Client: My target is a bacterial PD-(D/E)XK nuclease superfamily protein: MEDATSHGRIDMAVLHAGRVFLFEFKVVDRQATGQALRQIKDRGYADKYRARGEPIHLVGIEFGRAERNVVGFEVETLGG

The starting design is an antibody Fv: VH: EVQLVESGGGLVQPGGSLRLSCAASGFTLSYYGMNWVRQAPGKGLEWVSWIFGNVEPPYYADSVKGRFTISRDNAKNSLSLQMNSLRDEDTAVYYCARDAFYGEVSGMDVWGQGTTVTVSS VL: DIQMTQSPSSVSASVGDRVTITCRASQGIDKYLAWYQQKPGKAPKFLIYADDDLESGVPSRFSGSGSGTDFTLTISSLQPEDFATYYCLQYYDLPLTFGGGTKVEIK

How does it sit on the target?

Consultant: Every structure and binding effect here is a computed prediction, with nothing measured at the bench. Residues are numbered sequentially along each chain, without an antibody numbering scheme.

Heavy-chain Tyr31, Trp50, Phe52, Val55 and Phe101 cover a largely hydrophobic face of the target's strands, and heavy-chain Glu56 forms a salt bridge with target Arg19. Heavy-chain Asp99 and Ser106 hydrogen-bond to target His16, while light-chain CDR-L3 holds the target loop at Ala17 and Gly18.

Client: Heavy-chain Tyr102 in CDR-H3 only grazes target Met12. How does Tyr102Arg look for binding?

Consultant: Promising: predicted binding improves, and this mutant becomes the parent, the design that further swaps build on. The arginine merely brushes target Met12 and Val14, so the contacts don't explain the gain.

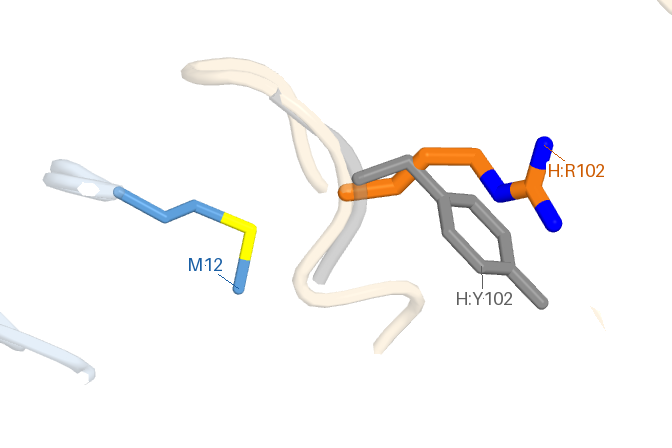
Heavy-chain Tyr102Arg beside target Met12, with the old side chain gray, the new one orange and the target's residues blue. Throughout, dashed lines are the polar contacts of just the one model drawn; the text counts only contacts that most of the models share.

Client: Heavy-chain Phe52 in CDR-H2 rests against target Phe21 and His57. Should I expect Phe52Arg to boost binding?

Consultant: No, expect a steep decline. The mutant has no reliable placement on the target. Presumably a charged, flexible side chain is a poor substitute for a ring among these aromatic neighbors.

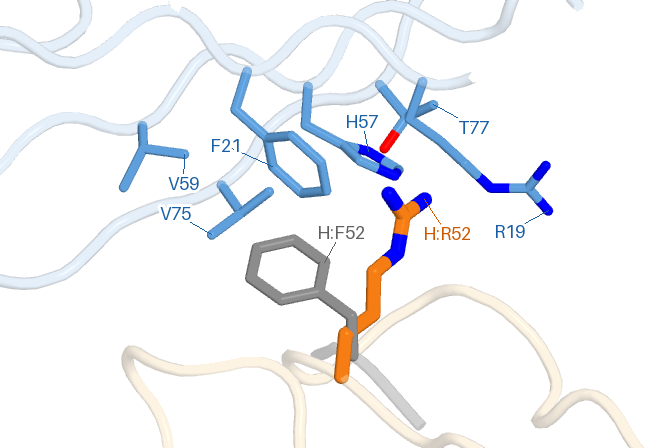
Heavy-chain Phe52Arg, overlaid on the parent's pose, with target Arg19, Phe21, His57 and Val59.

Client: Heavy-chain Gly107 in CDR-H3 scarcely reaches target His16. Would Gly107Leu bind more weakly than the parent, or more strongly?

Consultant: More weakly, by prediction. Leucine finds no lasting target contact. Heavy-chain Phe101 gains packing against target Val14, but heavy-chain Asp99 loses its packing against target His16. The added bulk may shift the loop while contributing little itself.

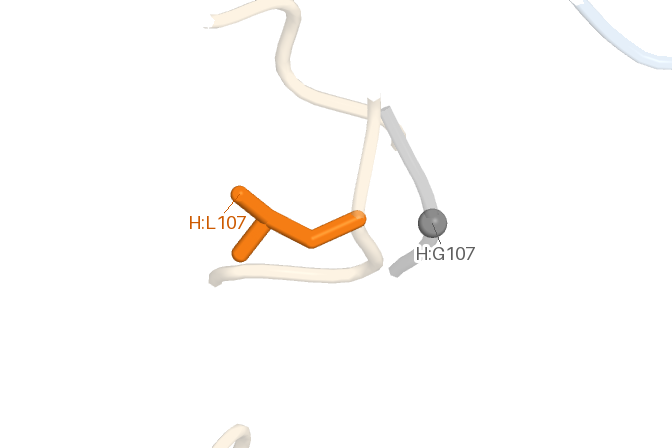
Heavy-chain Gly107Leu, with the parent overlaid on the mutant's pose and no target residue near enough to draw.

Client: Heavy-chain Tyr31 in CDR-H1 lies against target Val70 and Phe73. How does Tyr31Ile look?

Consultant: Encouraging: computed binding improves, making this the new parent. Isoleucine keeps both contacts and adds target Ile61. Heavy-chain Thr28 now hydrogen-bonds to target Asn69 and touches target Val70, and heavy-chain Phe52 reaches target Phe73. A compact, branched hydrocarbon probably fits this greasy patch better, letting its neighbors settle closer.

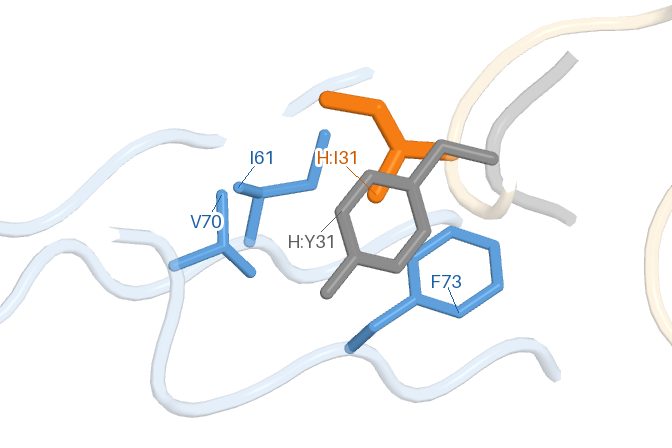
Heavy-chain Tyr31Ile with target Ile61, Val70 and Phe73.

Client: Heavy-chain Val55 in CDR-H2 contacts target Val75. Should I expect a boost from Val55Ile?

Consultant: No, expect binding to decline. Isoleucine meets the same target valine and gains no partner for its extra carbon. The contacts offer no clear reason for the loss.

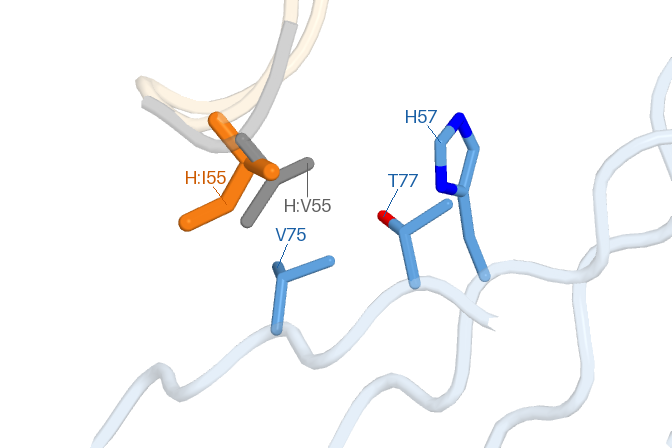
Heavy-chain Val55Ile with target His57, Val75 and Thr77.

Client: Light-chain Leu96 in CDR-L3 sits against target Ala17. Would Leu96Asp be a weaker or stronger binder than the parent?

Consultant: Much weaker, the prediction says, and no dependable bound arrangement emerges. The target alanine's methyl group offers a carboxylate nothing, so the swap probably trades a hydrophobic contact for the cost of stripping water from a charge.

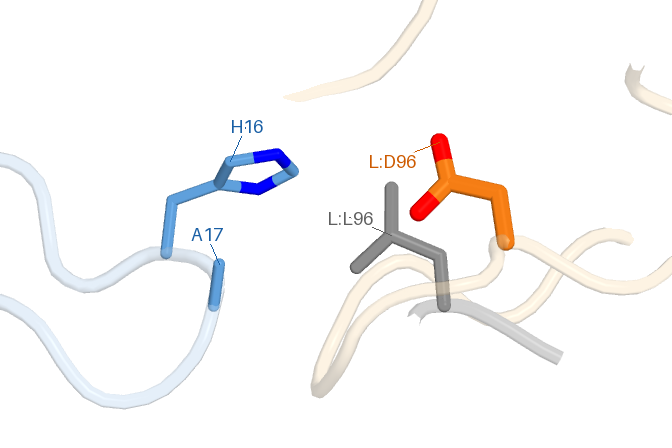
Light-chain Leu96Asp with target His16 and Ala17.

Client: Light-chain Leu94, in the same loop, also touches target Ala17. How does Leu94Tyr look for binding?

Consultant: Poor; predicted binding deteriorates sharply. Tyrosine retains target Ala17 and reaches target Arg19, which gains a hydrogen bond from heavy-chain Tyr59. However, heavy-chain Trp50 loses its packing against that arginine, and heavy-chain Phe52 loses target His57 and Val75. The large ring seems to win its extra contact by disturbing more valuable ones.

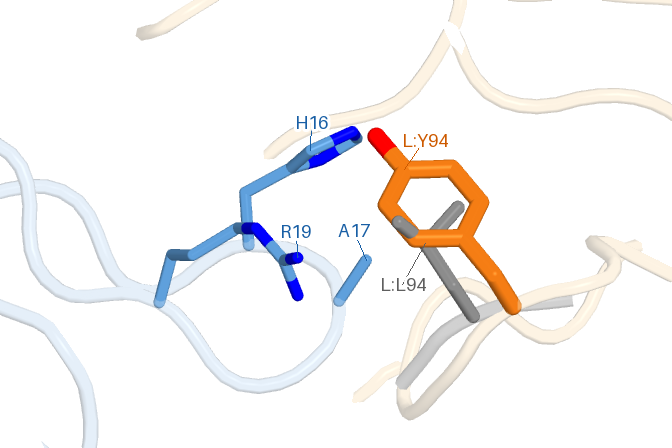
Light-chain Leu94Tyr with target His16, Ala17 and Arg19.

Client: Heavy-chain Ser106 in CDR-H3 nestles against target His16 and hydrogen-bonds to it. Should Ser106Tyr boost binding?

Consultant: No, expect a large drop. The mutant cannot be positioned with confidence. Tyrosine still has a hydroxyl, but carries it much farther out, on a ring that probably has no room beside the target histidine.

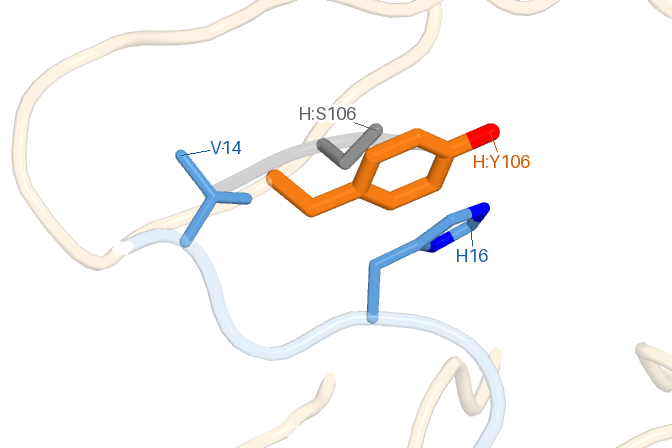
Heavy-chain Ser106Tyr with target Val14 and His16.

Client: Heavy-chain Ile31 now contacts target Ile61, Val70 and Phe73. Would Ile31Asn bind more weakly or more strongly than the parent?

Consultant: Far more weakly, as modelled. Asparagine keeps only target Phe73, and the contacts that heavy-chain Thr28 and Phe52 gained with isoleucine disappear. Asparagine is also smaller than the original tyrosine, so isoleucine's advantage likely comes from hydrophobicity and shape as well as size.

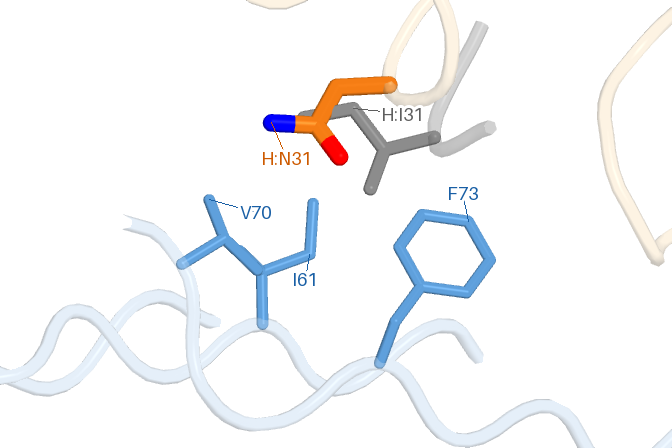
Heavy-chain Ile31Asn with target Ile61, Val70 and Phe73.

Client: Heavy-chain Asp99 in CDR-H3 both touches and hydrogen-bonds to target His16. How does Asp99His look?

Consultant: Poor; computed binding falls a long way, leaving no trustworthy pose. Histidine can form hydrogen bonds too, but it is bulkier and lacks the negative charge. The short carboxylate appears to be a better partner for the target's imidazole ring.

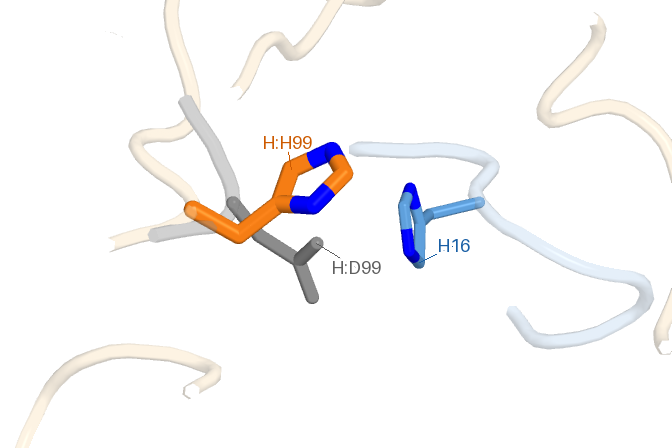
Heavy-chain Asp99His with target His16.

Client: In the present parent, heavy-chain Phe52 contacts target Phe73 and Val75 as well as Phe21 and His57. Should I expect Phe52Arg to boost binding in this setting?

Consultant: No, expect another severe decline, again without a convincing bound structure. The ring now has more nonpolar partners, so the site probably remains inhospitable to a charge.

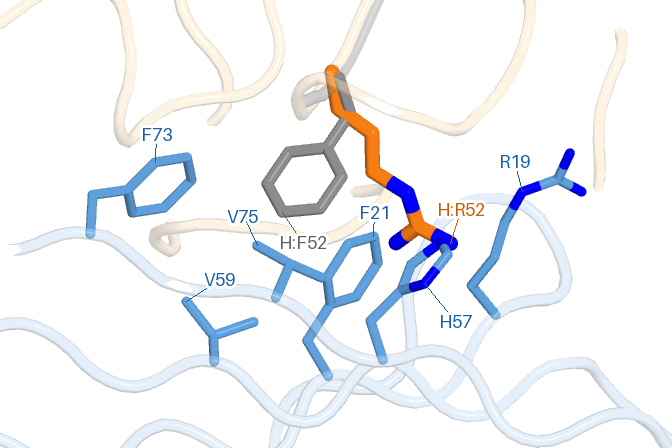
Heavy-chain Phe52Arg, overlaid on the parent's pose, with target Phe21, His57, Phe73 and Val75.

Client: Heavy-chain Tyr59 in CDR-H2 makes only glancing contact with target Arg19. Would Tyr59Leu be weaker or stronger than the parent?

Consultant: Weaker binding is predicted. Leucine skims the same arginine, so the contacts leave this unexplained. The tyrosine might help support neighboring antibody side chains.

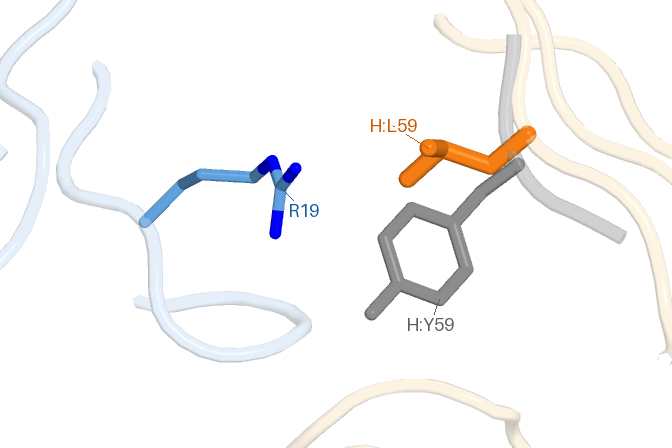
Heavy-chain Tyr59Leu with target Arg19.

Client: Take heavy-chain Phe52 again, amid target Phe21, His57, Phe73 and Val75. How does Phe52Gln look?

Consultant: Poor; modelled binding deteriorates greatly, and the antibody's placement becomes uncertain. Glutamine is neutral, so charge alone is unlikely to explain the arginine results. Both replacements remove a hydrophobic ring, which is probably what this site needs.

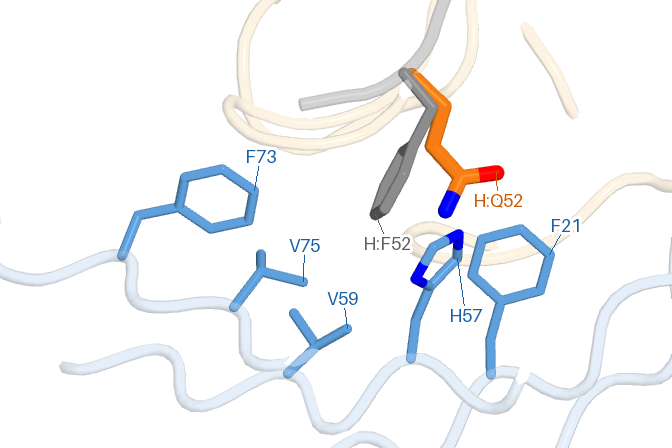
Heavy-chain Phe52Gln, overlaid on the parent's pose, with target Phe21, His57, Val59, Phe73 and Val75.

Client: At heavy-chain Val55, which touches target Val75, should I expect Val55Leu to boost binding?

Consultant: No, a decline is expected. Leucine contacts target His57 instead of Val75, and heavy-chain Phe52 loses that histidine, although heavy-chain Tyr59 gains a hydrogen bond to target Arg19. Together with the isoleucine mutant, this suggests that valine is already large enough here.

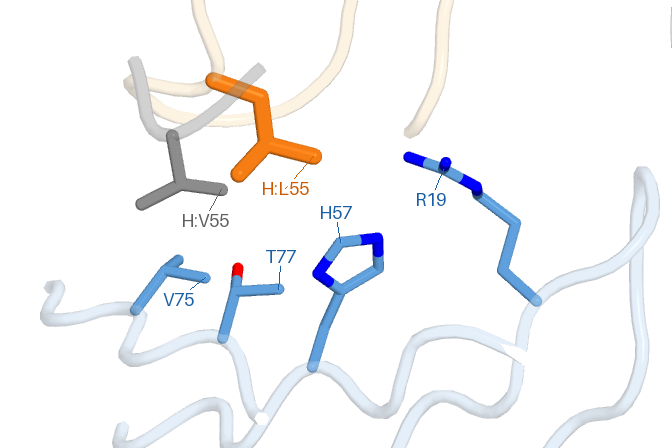
Heavy-chain Val55Leu with target Arg19, His57, Val75 and Thr77.

Client: Light-chain Tyr91 in CDR-L3 leans on target His16 and shares a backbone hydrogen bond with target Ala17. Would Tyr91Thr bind more weakly or more strongly than the parent?

Consultant: More strongly, by prediction, so this becomes the parent. Threonine preserves both interactions. Heavy-chain Phe101 gives up target His16 and picks up target Ile10, while heavy-chain Ser106 trades its earlier hydrogen bond to target His16 for one involving the backbone. The smaller side chain may give CDR-H3 room to settle differently.

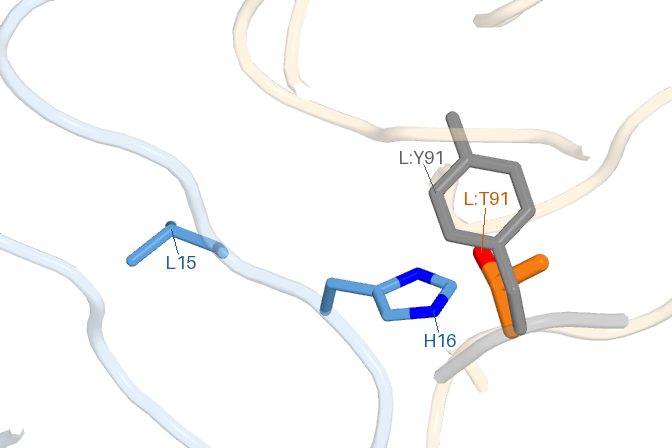
Light-chain Tyr91Thr with target Leu15 and His16.

Client: Light-chain Leu94 still rests on target Ala17. How does Leu94Phe look for binding?

Consultant: Unfavorable; predicted binding worsens. Phenylalanine contacts target Ala17 and Arg19, and heavy-chain Tyr59 gains packing and a hydrogen bond with that arginine. But heavy-chain Trp50 loses target Arg19, and light-chain Leu96 loses target Ala17. Both aromatic swaps cost the same tryptophan contact, which points to ring bulk as the likely trouble.

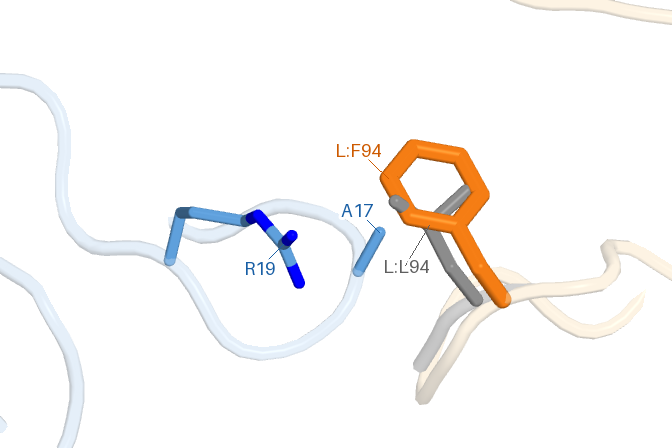
Light-chain Leu94Phe with target Ala17 and Arg19.

Client: Heavy-chain Asp99 retains its packing and hydrogen bond with target His16. Should I expect a boost from Asp99Leu?

Consultant: No, expect a major loss of binding, with no credible pose to inspect. Leucine branches like aspartate, but its side chain cannot hydrogen-bond. Since histidine also fares badly, the carboxylate itself probably matters.

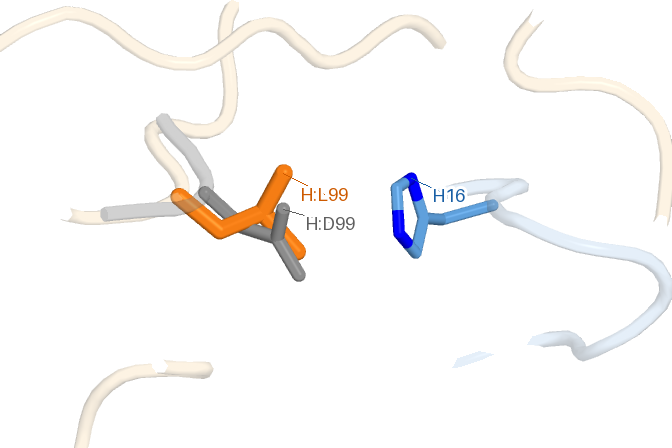
Heavy-chain Asp99Leu with target His16.

Client: Which design comes out best overall?

Consultant: The one carrying heavy-chain Tyr102Arg and Tyr31Ile with light-chain Tyr91Thr. It is predicted to bind far better than the starting design, and its interface is modelled with confidence.

Its sequence is: VH: EVQLVESGGGLVQPGGSLRLSCAASGFTLSIYGMNWVRQAPGKGLEWVSWIFGNVEPPYYADSVKGRFTISRDNAKNSLSLQMNSLRDEDTAVYYCARDAFRGEVSGMDVWGQGTTVTVSS VL: DIQMTQSPSSVSASVGDRVTITCRASQGIDKYLAWYQQKPGKAPKFLIYADDDLESGVPSRFSGSGSGTDFTLTISSLQPEDFATYYCLQTYDLPLTFGGGTKVEIK

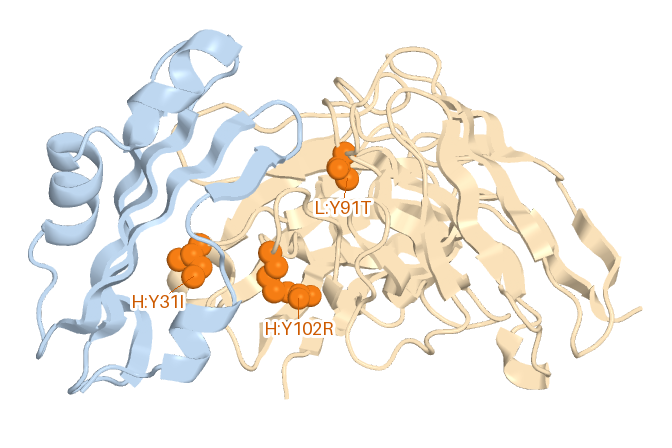
The whole final complex, with the target pale blue, the antibody pale orange and the side chains that differ from the start as orange spheres.

Client: So what does this target want from a binder?

Consultant: Across the target's strands, the predictions favor closely fitted hydrophobic side chains: isoleucine at heavy-chain 31 against target Ile61, Val70 and Phe73; phenylalanine at heavy-chain 52 among target Phe21, His57, Val59, Phe73 and Val75; and a small valine at heavy-chain 55. Heavy-chain Trp50, Glu56 and Phe101 also carry contacts, though no swap tests them.

Around target His16, they favor small residues: aspartate at heavy-chain 99 and serine at heavy-chain 106 for hydrogen bonding, with glycine at heavy-chain 107 and threonine at light-chain 91. Target Ala17 is best served by leucines at light-chain 94 and 96. Heavy-chain Arg102, which lies against target Arg9 in the final model, and heavy-chain Tyr59 are preferred for less obvious reasons.

The predictions argue against polar or charged groups on the hydrophobic patches, extra bulk near target His16, and aromatic rings at light-chain 94, where reaching target Arg19 comes at the expense of existing packing.